Q: The subject is an antibody Fv against Gar1, an H/ACA RNA-protein complex protein from the TACK group of archaea. Residues are numbered straight along each chain shown, not by an antibody scheme.

Target, Gar1: MRKIGRIEKVTRSRNFLVKAEGVIFSDPKDAPILSEDLRMLGIVRDVIGPVDSPYLLVKILVPLDKASEFVGKDVYMPSSKKEWRTLSEKIKREF

Starting antibody, heavy-chain and light-chain variable domains: VH: QVQLVESGPEMRKPGESLKISCKTSGYTLNDHGMAWVRQLPGKGLQWMGIIDPGDSYLRYHPSVQGHVTMSTDSSLTTAYLQWSSLKASDTGIYYCARIGEGRGFQFALDSWGQGTLVTVSS VL: DIQLTQSPDSLAVSLGERATINCKSSQSLLSKLLGVEKLAWYQHKSGQPPKLLFFWAYVQYSGVSDRFSGSGSGTDFTLTIDNLQAEDVALYYCQHLARKGSNFGQGTKLEIK

Predicted starting complex, target first:
Amino acid sequence: MRKIGRIEKVTRSRNFLVKAEGVIFSDPKDAPILSEDLRMLGIVRDVIGPVDSPYLLVKILVPLDKASEFVGKDVYMPSSKKEWRTLSEKIKREF
Amino acid sequence: QVQLVESGPEMRKPGESLKISCKTSGYTLNDHGMAWVRQLPGKGLQWMGIIDPGDSYLRYHPSVQGHVTMSTDSSLTTAYLQWSSLKASDTGIYYCARIGEGRGFQFALDSWGQGTLVTVSS
Amino acid sequence: DIQLTQSPDSLAVSLGERATINCKSSQSLLSKLLGVEKLAWYQHKSGQPPKLLFFWAYVQYSGVSDRFSGSGSGTDFTLTIDNLQAEDVALYYCQHLARKGSNFGQGTKLEIK
């Protein structure tokens, strides 16, 4: 897991807007976006903006009445597709 | 477009065998597991179990363990529910449902078959 | 094994009003790994298959009206339907999200008063 950016705002369409602070691996749609303590905050819907300054559009998976509390928080995602697969298998075993 | 299509209604007598099917389109069972859910007369929804070929997971609810068998075809596009010996108390509607575990991590039943009516009577 | 108890078993609500359905679990449904609530809500109309409304208690599934909302945590969960419409007449179920024992609540019948 690595820090990928900070939540800048909650959009009208019920998404977090996250300015990316590093290289996003290819095909990141549906990748988990986690808090510093590795709690699920959302999933990647799209990568938007300039190629050299991209943003992540993140579907919010926390209660919507709590979403504004996460503005300004650092967020994390898997650093590779392999790490994402490992996390997914760990999640599957808990359920 | 994800779609689950179940086999048609069945009428049987107690002691007979039966195999019903749920054909998937828009995905395969390697990517998402399948649950079976039934509704007996006058009852609510009852989870029967899950089959997930992707990680070789198979689990039955204790109330149907040893009474039914869940399986899939080799192409991982059809799930089956079968009885070797039906009882009158098996009369009800049987749904297949996709487990939303792929990219979304949701694990809810996000797509459902239309239901198969199974009638078991003398 | 986790048991879910819904309340009320049935309710009648006037068109345009708010319906509230509760679900209580015998154990906490919080995933410590993910920080999410392992609960879903379904609508089951006569003659149709069930339809997913919410997962993780409060996350709206695609295509579900914004008149619906899910809330709650731990052991106590609520489905709320604002501005009730005739098409909302159905049975509503909560479900514990688990691979090894995915029980439903007993259901709540919603009718128009």
């Amino acid at each position: 897991m690595r820090k990928i950016g900070r939540i800048e705002k909650v959009t009208r369409s019920r998404n977090f807007l996250v300015k990316a602070e590093g290289v996003i691996f290819s095909d990141p749609k549906d990748a988990p976006i986690l808090s510093e303590d590795l709690r699920m905050l959302g999933i990647v819907r799209d990568v938007i903006g300039p190629v050299d300054s991209p943003y992540l559009l993140v579907k919010i998976l926390v209660p919507l009445d709590k979403a504004s509390e996460f503005v300004g928080k650092d967020v994390y995602m898997p650093s590779s597709k392999k790490e994402w697969r490992t996390l997914s298998e760990k999640i599957k075993r808990e359920f | 477009q994800v779609q689950l299509v179940e086999s048609g209604p069945e009428m049987r007598k107690p002691g007979e065998s039966l195999k019903i099917s749920c054909k998937t389109s828009g995905y395969t069972l390697n990517d998402h597991g399948m649950a079976w859910v039934r509704q007996l007369p006058g009852k609510g929804l009852q989870w029967m179990g899950i089959i997930d070929p992707g990680d070789s997971y198979l689990r039955y609810h204790p109330s149907v363990q040893g009474h039914v068998t869940m399986s899939t075809d080799s192409s991982l596009t059809t799930a089956y529910l079968q009885w070797s010996s039906l009882k009158a108390s098996d009369t009800g509607i049987y749904y297949c449902a996709r487990i939303g575990e792929g990219r979304g991590f949701q694990f809810a039943l996000d797509s459902w078959g239309q239901g198969t009516l199974v009638t078991v009577s003398s | 094994d986790i048991q879910l108890t819904q309340s009320p078993d049935s309710l009648a609500v006037s068109l345009g009003e708010r319906a509230t359905i509760n679900c209580k679990s015998s154990q906490s449904l919080l995933s410590k790994l993910l920080g999410v609530e392992k609960l879903a809500w379904y609508q089951h109309k006569s003659g149709q298959p069930p339809k997913l409304l919410f997962f993780w208690a409060y996350v709206q599934y695609s295509g579900v009206s914004d008149r619906f909302s899910g809330s709650g945590s731990g052991t106590d969960f609520t489905l709320t339907i604002d501005n009730l419409q005739a098409e909302d007449v159905a049975l509503y179920y909560c479900q514990h999200l688990a691979r090894k024992g995915s029980n439903f609540g007993q259901g709540t019948k919603l009718e128009i008063k």

How does this starting design sit on the target?

A: Everything here, structures and binding outcomes alike, is a model prediction, not an experimental finding. In the model, the antibody grips two neighbouring areas of the target. One is the C-terminal helix and tail, where heavy-chain Phe105 and Phe107 in CDR-H3 and light-chain Leu33 and Leu34 in CDR-L1 lie against target Ile91, and heavy-chain Asp52 and Glu101 form salt bridges with target Lys92. The other is a greasy surface around target Met40, Leu61, Val62 and Pro63, covered by light-chain Val36, Phe55, Trp56, Tyr58 and Val59. At the edge, light-chain Asp66 pairs with target Arg14.

Q: Take the mutant heavy-chain Phe105Val/light-chain Leu97Phe, with one substitution in CDR-H3 and one in CDR-L3. Is it likely to strengthen binding?

A: No, it probably weakens it, and by a large margin, so the parent is unchanged. Heavy-chain Phe105 touches target Pro32, Met40, Trp84, Ser88 and Ile91, while light-chain Leu97 only grazes target Phe95. The mutant's placement is too uncertain to read new contacts. A plausible reason is that valine is too small to fill the space of a phenylalanine that meets five residues, though the pair can't be separated.

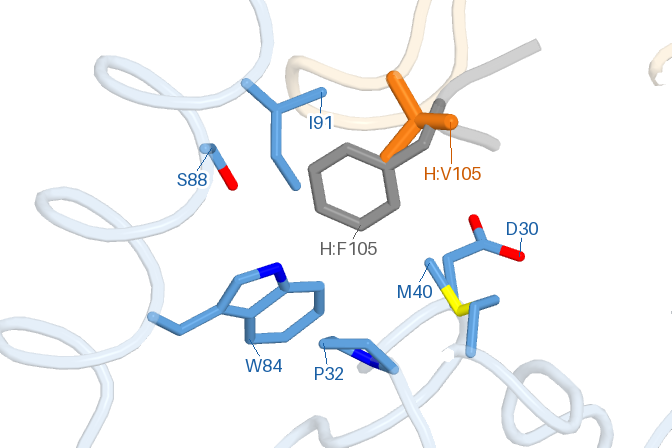
Heavy-chain Phe105Val near target Pro32, Met40, Trp84, Ser88 and Ile91, with the old side chain in gray, the new one in orange and target residues in blue. Here and below, any dashes link polar atoms that lie close in one sampled model; the text counts only contacts that most of the models share.

Q: Light-chain Phe55Tyr/Tyr58Lys changes a framework residue and a CDR-L2 residue. Is that an upgrade?

A: No, a marked downgrade by prediction, and neither substitution is kept. Phe55 rests on target Leu61, and Tyr58 on target Val62 and Pro63. The model gives no trustworthy placement for the replacements. The likely problem is polarity: both changes bring more polar groups to a greasy surface, and lysine adds a charge.

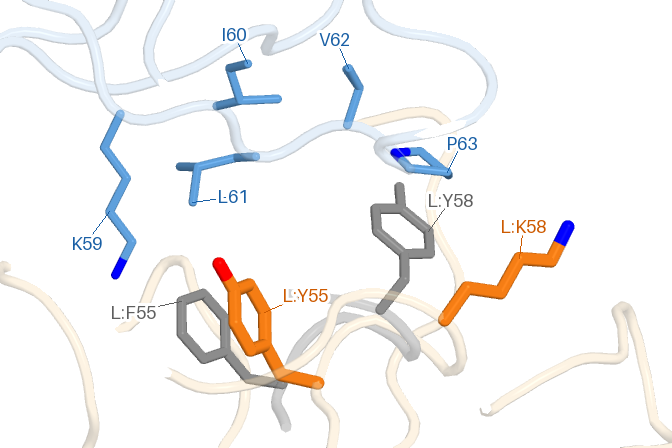
Light-chain Phe55Tyr and Tyr58Lys, with target Leu61, Val62 and Pro63.

Q: Now light-chain Ser31Phe/Tyr61Asn, in CDR-L1 and CDR-L2. Neither original residue has a lasting contact with the target. Should I expect binding to stay intact, or change?

A: Change, for the better, according to the prediction. This mutant becomes the parent, carrying both substitutions. Phe31 now lies against target Ile91, Glu94 and Phe95, while Asn61 still touches nothing steadily. In exchange, light-chain Leu33 loses target Glu94 and Leu34 loses target Phe95. The gain probably comes from an aromatic ring meeting the greasy tail where a small polar serine did nothing, although Asn61 can't be ruled out as a contributor.

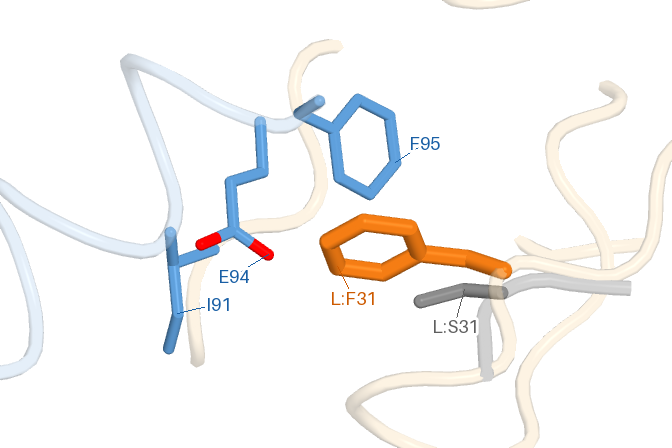
Light-chain Ser31Phe beside target Ile91, Glu94 and Phe95.

Q: What is the expected outcome, relative to the parent, of heavy-chain Arg103Lys/light-chain Phe31Ile, in CDR-H3 and CDR-L1?

A: Likely impaired, and severely, so the parent stands. In the current parent, heavy-chain Arg103 has no steady partner; Lys103 gains contact with target Asp30 and Trp84. Light-chain Phe31, however, touches target Ile91, Glu94 and Phe95, and Ile31 keeps only Phe95. The lost aromatic surface may outweigh the new lysine contacts, but the two effects are not isolated.

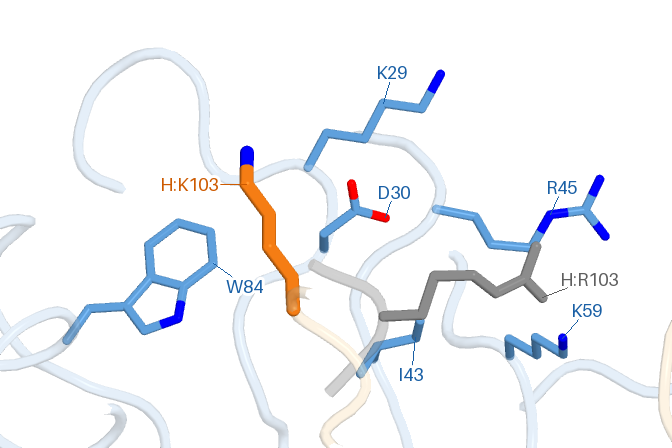
Heavy-chain Arg103Lys near target Asp30 and Trp84.

Q: Heavy-chain Asp52Glu/light-chain Tyr58Leu pairs a CDR-H2 change with a CDR-L2 one. Is it likely to strengthen binding?

A: No, it probably weakens it, and the parent is retained. Glu52 keeps the salt bridge that Asp52 makes with target Lys92. Leu58 trades target Val62 and Pro63 for Leu61. Some greasy contacts appear elsewhere, but light-chain Phe55 loses target Leu61 and light-chain Asp66 loses its salt bridge with target Arg14. Those losses may explain the prediction; which substitution causes them is unclear.

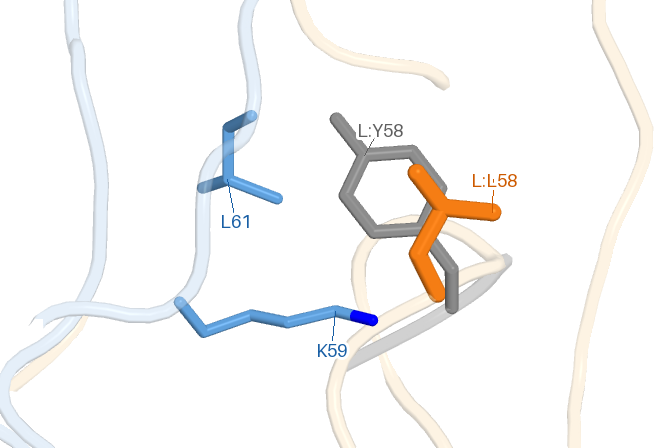
Light-chain Tyr58Leu near target Leu61, with the old binder laid onto the new pose.

Q: Is light-chain Phe31Lys/Val59Leu, in CDR-L1 and CDR-L2, an upgrade?

A: No, a large predicted downgrade, and nothing carries over. Phe31 covers target Ile91, Glu94 and Phe95, and Val59 rests on target Leu61. The mutant has no dependable modelled placement, so its contacts stay unknown. Lysine could in principle attract Glu94, but it gives up the aromatic ring that suits Ile91 and Phe95, which is a likely part of the trouble.

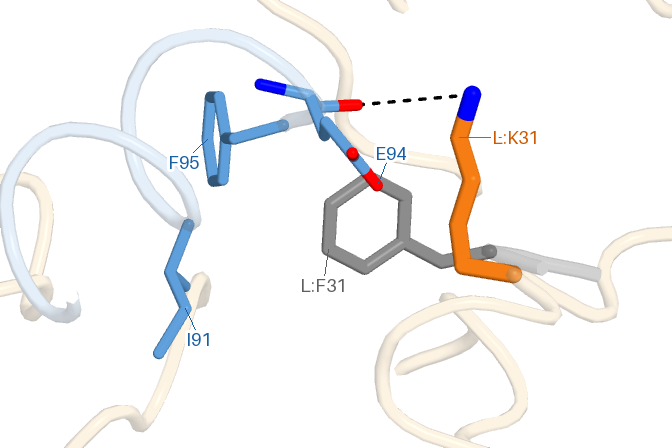
Light-chain Phe31Lys beside target Ile91, Glu94 and Phe95.

Q: Light-chain Lys38Val/Arg99Asp removes two positive charges, one in CDR-L1 and one in CDR-L3. Should I expect binding to stay intact, or change?

A: Change, much for the worse in the prediction, leaving the parent in place. Lys38 lies along target Phe95. Arg99 lies against target Lys92 even though both are positive. On charge alone, aspartate looks the better partner for Lys92, yet the model finds no reliable placement for this mutant. The contacts don't show why.

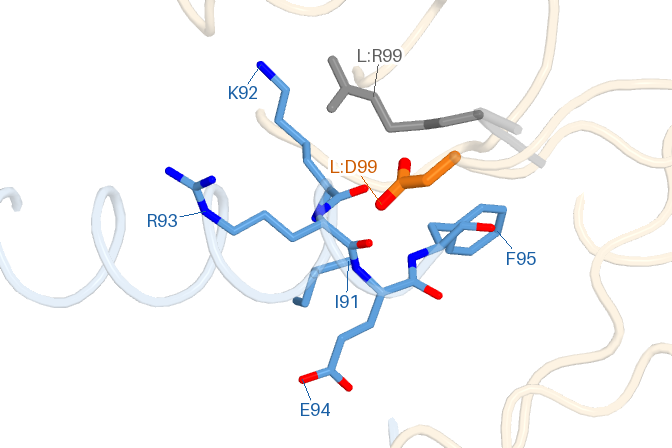
Light-chain Arg99Asp near target Lys92 and Phe95, with the variant laid onto the earlier design's pose.

Q: Report the expected outcome, relative to the parent, of light-chain Gly35Lys/Gly101Leu, in CDR-L1 and CDR-L3.

A: Likely improved, so both substitutions join Phe31 and Asn61 in the new parent. Gly35 only brushes target Arg39. Lys35 lies against Arg39, hydrogen-bonds to it through its own backbone, and uses its side chain to hydrogen-bond to the backbone of target Asp37. Leu101, like Gly101, has no steady target contact, and light-chain Leu34 loses target Met40. The likely benefit is a side chain long and polar enough to reach what glycine can't, though Leu101 might also contribute.

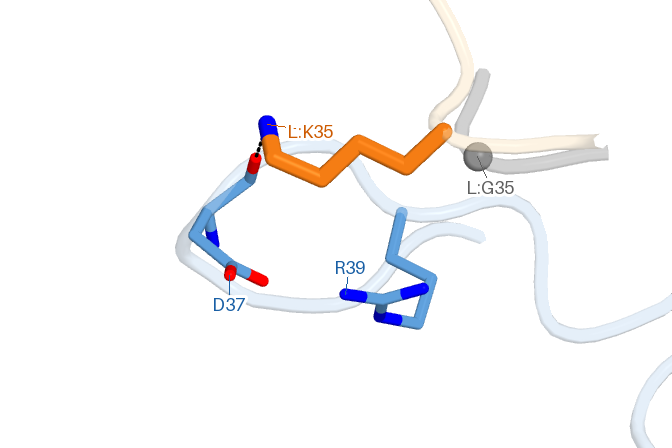
Light-chain Gly35Lys with target Asp37 and Arg39.

Q: Is heavy-chain Phe107Met/light-chain Lys38Leu, in CDR-H3 and CDR-L1, likely to strengthen binding?

A: No, it probably weakens it greatly, and the parent holds. Heavy-chain Phe107 spans target Ile91, Lys92 and Phe95; Met107 keeps only Phe95. Leu38 still touches Phe95, as Lys38 does. Light-chain Lys35 also loses its backbone hydrogen bond to target Arg39. Methionine lacks the aromatic ring, which may be why it covers less here, but the leucine could share the blame.

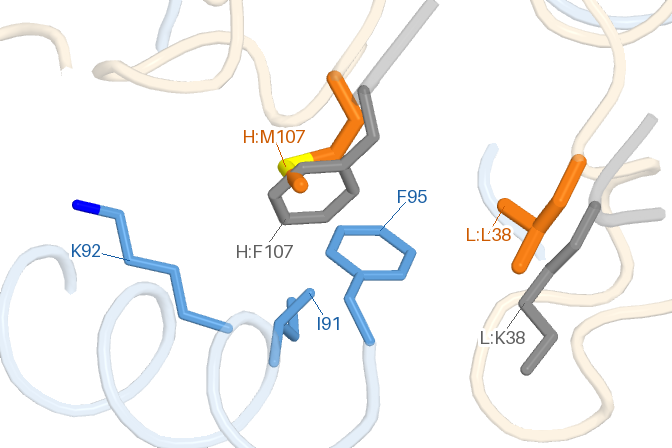
Heavy-chain Phe107Met and light-chain Lys38Leu around target Ile91, Lys92 and Phe95.

Q: Heavy-chain Phe105Trp/Phe107Pro changes two CDR-H3 aromatics. Is it an upgrade?

A: No, a steep downgrade is predicted, and the parent keeps both phenylalanines. Trp105 preserves the contacts of Phe105 with target Met40 and Ile91. Pro107 retains target Phe95 but loses Ile91 and Lys92. New salt bridges form from heavy-chain Arg103 to target Asp27 and from light-chain Lys35 to target Asp37, evidently without compensating. Proline's smaller, non-aromatic side chain is a reasonable suspect, but tryptophan isn't cleared.

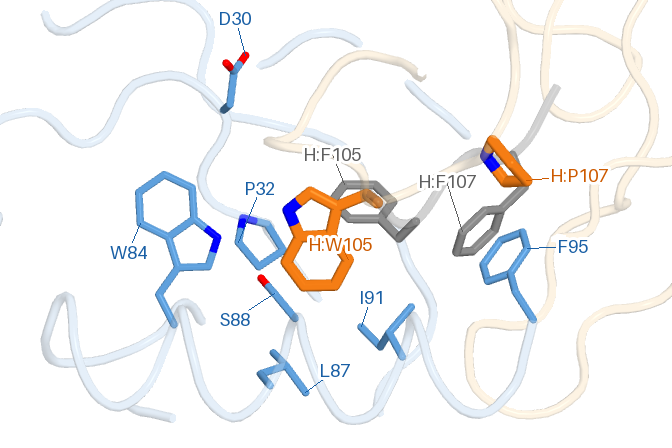
Heavy-chain Phe105Trp and Phe107Pro near target Ile91 and Phe95.

Q: What about heavy-chain Phe107Gly/light-chain Leu97Tyr, in CDR-H3 and CDR-L3? Does binding stay intact, or change?

A: Change, strongly for the worse as modelled, so neither is adopted. Heavy-chain Phe107 touches target Ile91, Lys92 and Phe95, and light-chain Leu97 also lies on Phe95. The model is unsure where this mutant sits. Glycine has no side chain to replace the aromatic surface, which probably matters, but tyrosine's share is unknown.

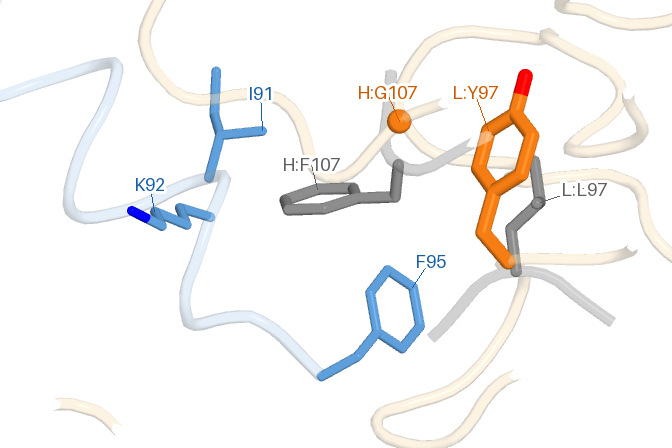
Heavy-chain Phe107Gly and light-chain Leu97Tyr around target Ile91, Lys92 and Phe95.

Q: Report the expected outcome, relative to the parent, of light-chain Phe31Ser/Val36Met, both in CDR-L1.

A: Likely impaired, by a wide margin, and the parent is untouched. Ser31 merely grazes target Phe95, where Phe31 also covers Ile91 and Glu94. Met36 keeps the contact of Val36 with target Met40 and adds Leu61. Elsewhere, light-chain Lys35 loses its backbone hydrogen bond to target Arg39, and Phe55 loses Leu61. The missing aromatic surface at position 31 is a likely factor, not a proven one.

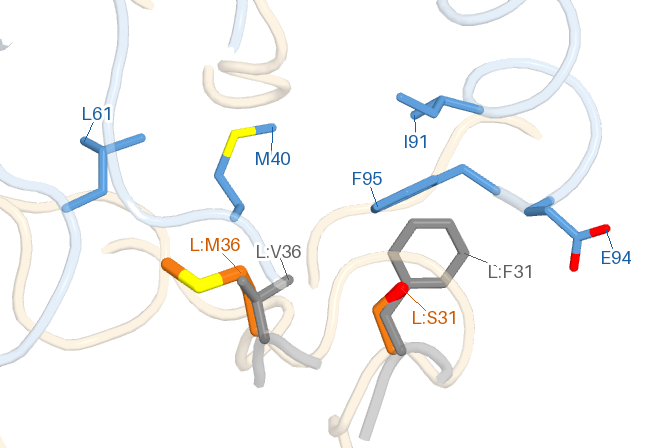
Light-chain Phe31Ser and Val36Met with target Met40, Leu61, Ile91, Glu94 and Phe95.

Q: Light-chain Phe31Ser/Leu33Glu also sits in CDR-L1. Is it likely to strengthen binding?

A: No, it probably weakens it, so the parent remains. Ser31 hydrogen-bonds to target Glu94 and keeps Phe95. Glu33 forms a salt bridge with target Lys90, but gives up the contact Leu33 has with target Ile91. Light-chain Lys35 loses both its hydrogen bonds, to target Asp37 and Arg39. Glu33 also lies against target Glu94, and that pairing of like charges may offset part of the gain.

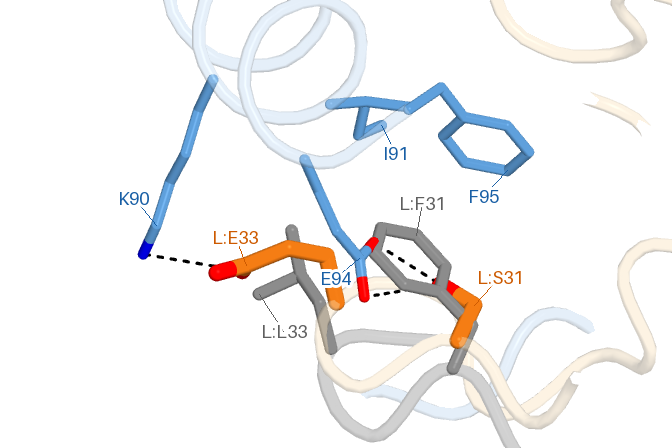
Light-chain Phe31Ser and Leu33Glu beside target Lys90, Ile91, Glu94 and Phe95.

Q: Is light-chain Leu97Arg/Ala98Ile, in CDR-L3, an upgrade?

A: No, a predicted downgrade, and the parent keeps Leu97 and Ala98. Leu97 rests on target Phe95, which Arg97 hardly meets. Ala98 has only a marginal contact with Phe95, and Ile98 has none that lasts. Light-chain Gln60 also loses its hydrogen bond to target Arg14. A charged arginine probably suits the greasy Phe95 less well than leucine does.

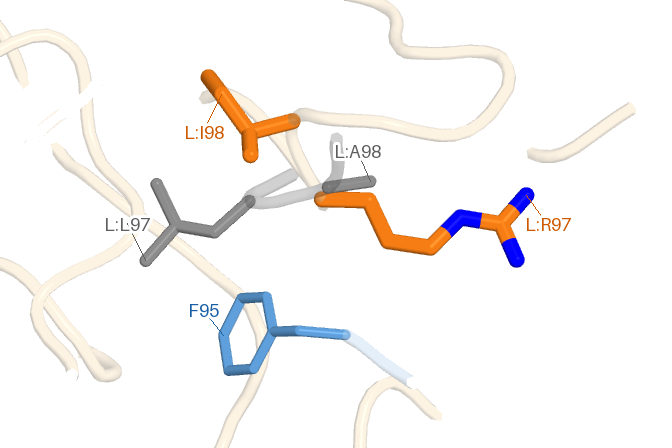
Light-chain Leu97Arg and Ala98Ile near target Phe95.

Q: Heavy-chain Asp55Ser/Gly104Arg changes CDR-H2 and CDR-H3. Should I expect binding to stay intact, or change?

A: Change, considerably for the worse by prediction; the parent is kept. Asp55 and Ser55 both make only marginal contact with target Lys92. Arg104 gains target Trp84, where Gly104 has no steady partner, and heavy-chain Phe105 reaches Trp84 too. Yet light-chain Leu33 loses target Ile91, and Lys35 loses its backbone hydrogen bond to Arg39. Perhaps the bulky arginine disturbs the fit, but the contacts don't settle it.

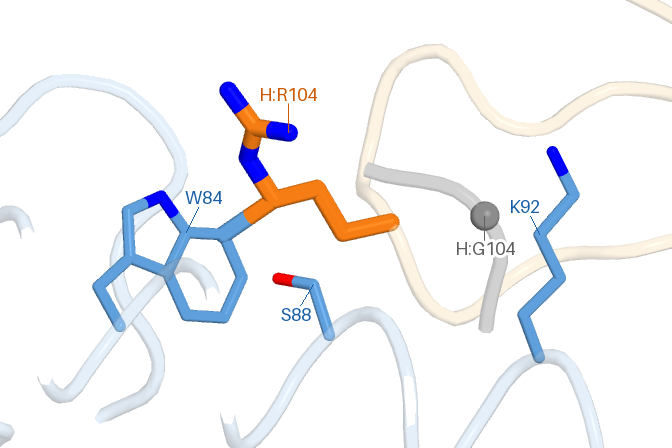
Heavy-chain Gly104Arg near target Trp84, Ser88 and Lys92.

Q: Report the expected outcome, relative to the parent, of heavy-chain Asp55Gly/light-chain Leu97Thr, in CDR-H2 and CDR-L3.

A: Likely impaired, so the parent is still the reference. Gly55 loses the faint contact Asp55 has with target Lys92, and Thr97 scarcely meets target Phe95, where Leu97 sits firmly. Light-chain Arg99 gains a side-chain hydrogen bond to the backbone of Lys92. Threonine is smaller and more polar than leucine, which may weaken the hold on Phe95.

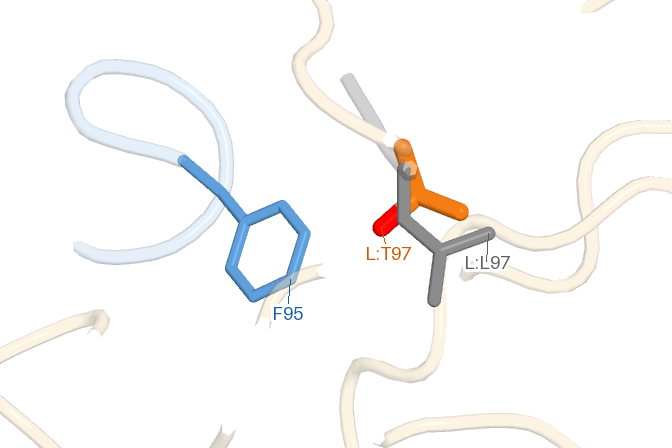
Light-chain Leu97Thr beside target Phe95.

Q: Is heavy-chain Phe107Tyr/light-chain Phe55Arg, in CDR-H3 and the light-chain framework, likely to strengthen binding?

A: No, it probably weakens it substantially, and the parent is not replaced. Tyr107 stays on target Phe95 but loses Ile91 and Lys92. Arg55 leaves target Leu61 and comes near target Lys59. Putting two positive charges close together in place of a greasy contact is a likely cost, though Tyr107 may add its own.

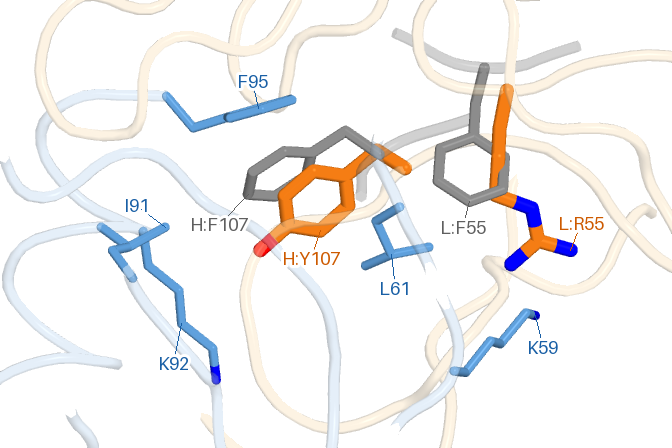
Heavy-chain Phe107Tyr and light-chain Phe55Arg with target Lys59, Leu61, Ile91, Lys92 and Phe95.

Q: Which design is the overall best, then?

A: The parent carrying light-chain Ser31Phe, Gly35Lys, Tyr61Asn and Gly101Leu, with the heavy chain unchanged. It is predicted to bind far better than the starting design; whether it really binds is unknown.

Final design, heavy-chain and light-chain variable domains: VH: QVQLVESGPEMRKPGESLKISCKTSGYTLNDHGMAWVRQLPGKGLQWMGIIDPGDSYLRYHPSVQGHVTMSTDSSLTTAYLQWSSLKASDTGIYYCARIGEGRGFQFALDSWGQGTLVTVSS VL: DIQLTQSPDSLAVSLGERATINCKSSQSLLFKLLKVEKLAWYQHKSGQPPKLLFFWAYVQNSGVSDRFSGSGSGTDFTLTIDNLQAEDVALYYCQHLARKLSNFGQGTKLEIK

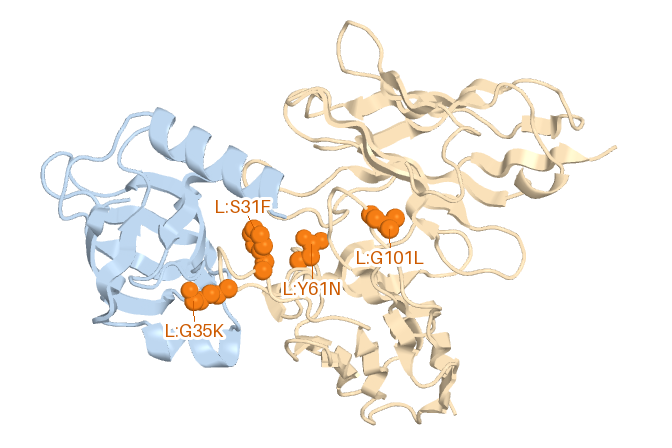
The whole final complex, with the target in pale blue, the binder in pale orange and the side chains that differ from the start as orange spheres.

Q: What does this target want from a binder?

A: The predictions favor aromatic side chains against the C-terminal helix and tail. Phenylalanine is preferred at light-chain 31, where mutants with isoleucine, lysine or serine all fare worse, and at heavy-chain 107, where those with methionine, proline, glycine or tyrosine do. Heavy-chain 105 also favors phenylalanine over valine or tryptophan. Light-chain Leu97 suits target Phe95 better than the phenylalanine, tyrosine, arginine or threonine tried there.

Around target Leu61, Val62 and Pro63, the predictions favor keeping light-chain Phe55 and Tyr58, and avoiding added charge. At light-chain 35, a lysine that can reach target Asp37 and Arg39 looks useful. Heavy-chain Asp52 pairs well with target Lys92, but the glutamate mutant keeps that salt bridge and still does worse, so a salt bridge alone is no guarantee. Nor is charge matching: light-chain Arg99 sits near Lys92, yet the mutant with aspartate there fares badly.

Every mutant here carries two substitutions, so these are leanings rather than isolated effects. They are firmest where several replacements at one position all do worse, as at light-chain 31 and 97 and heavy-chain 107.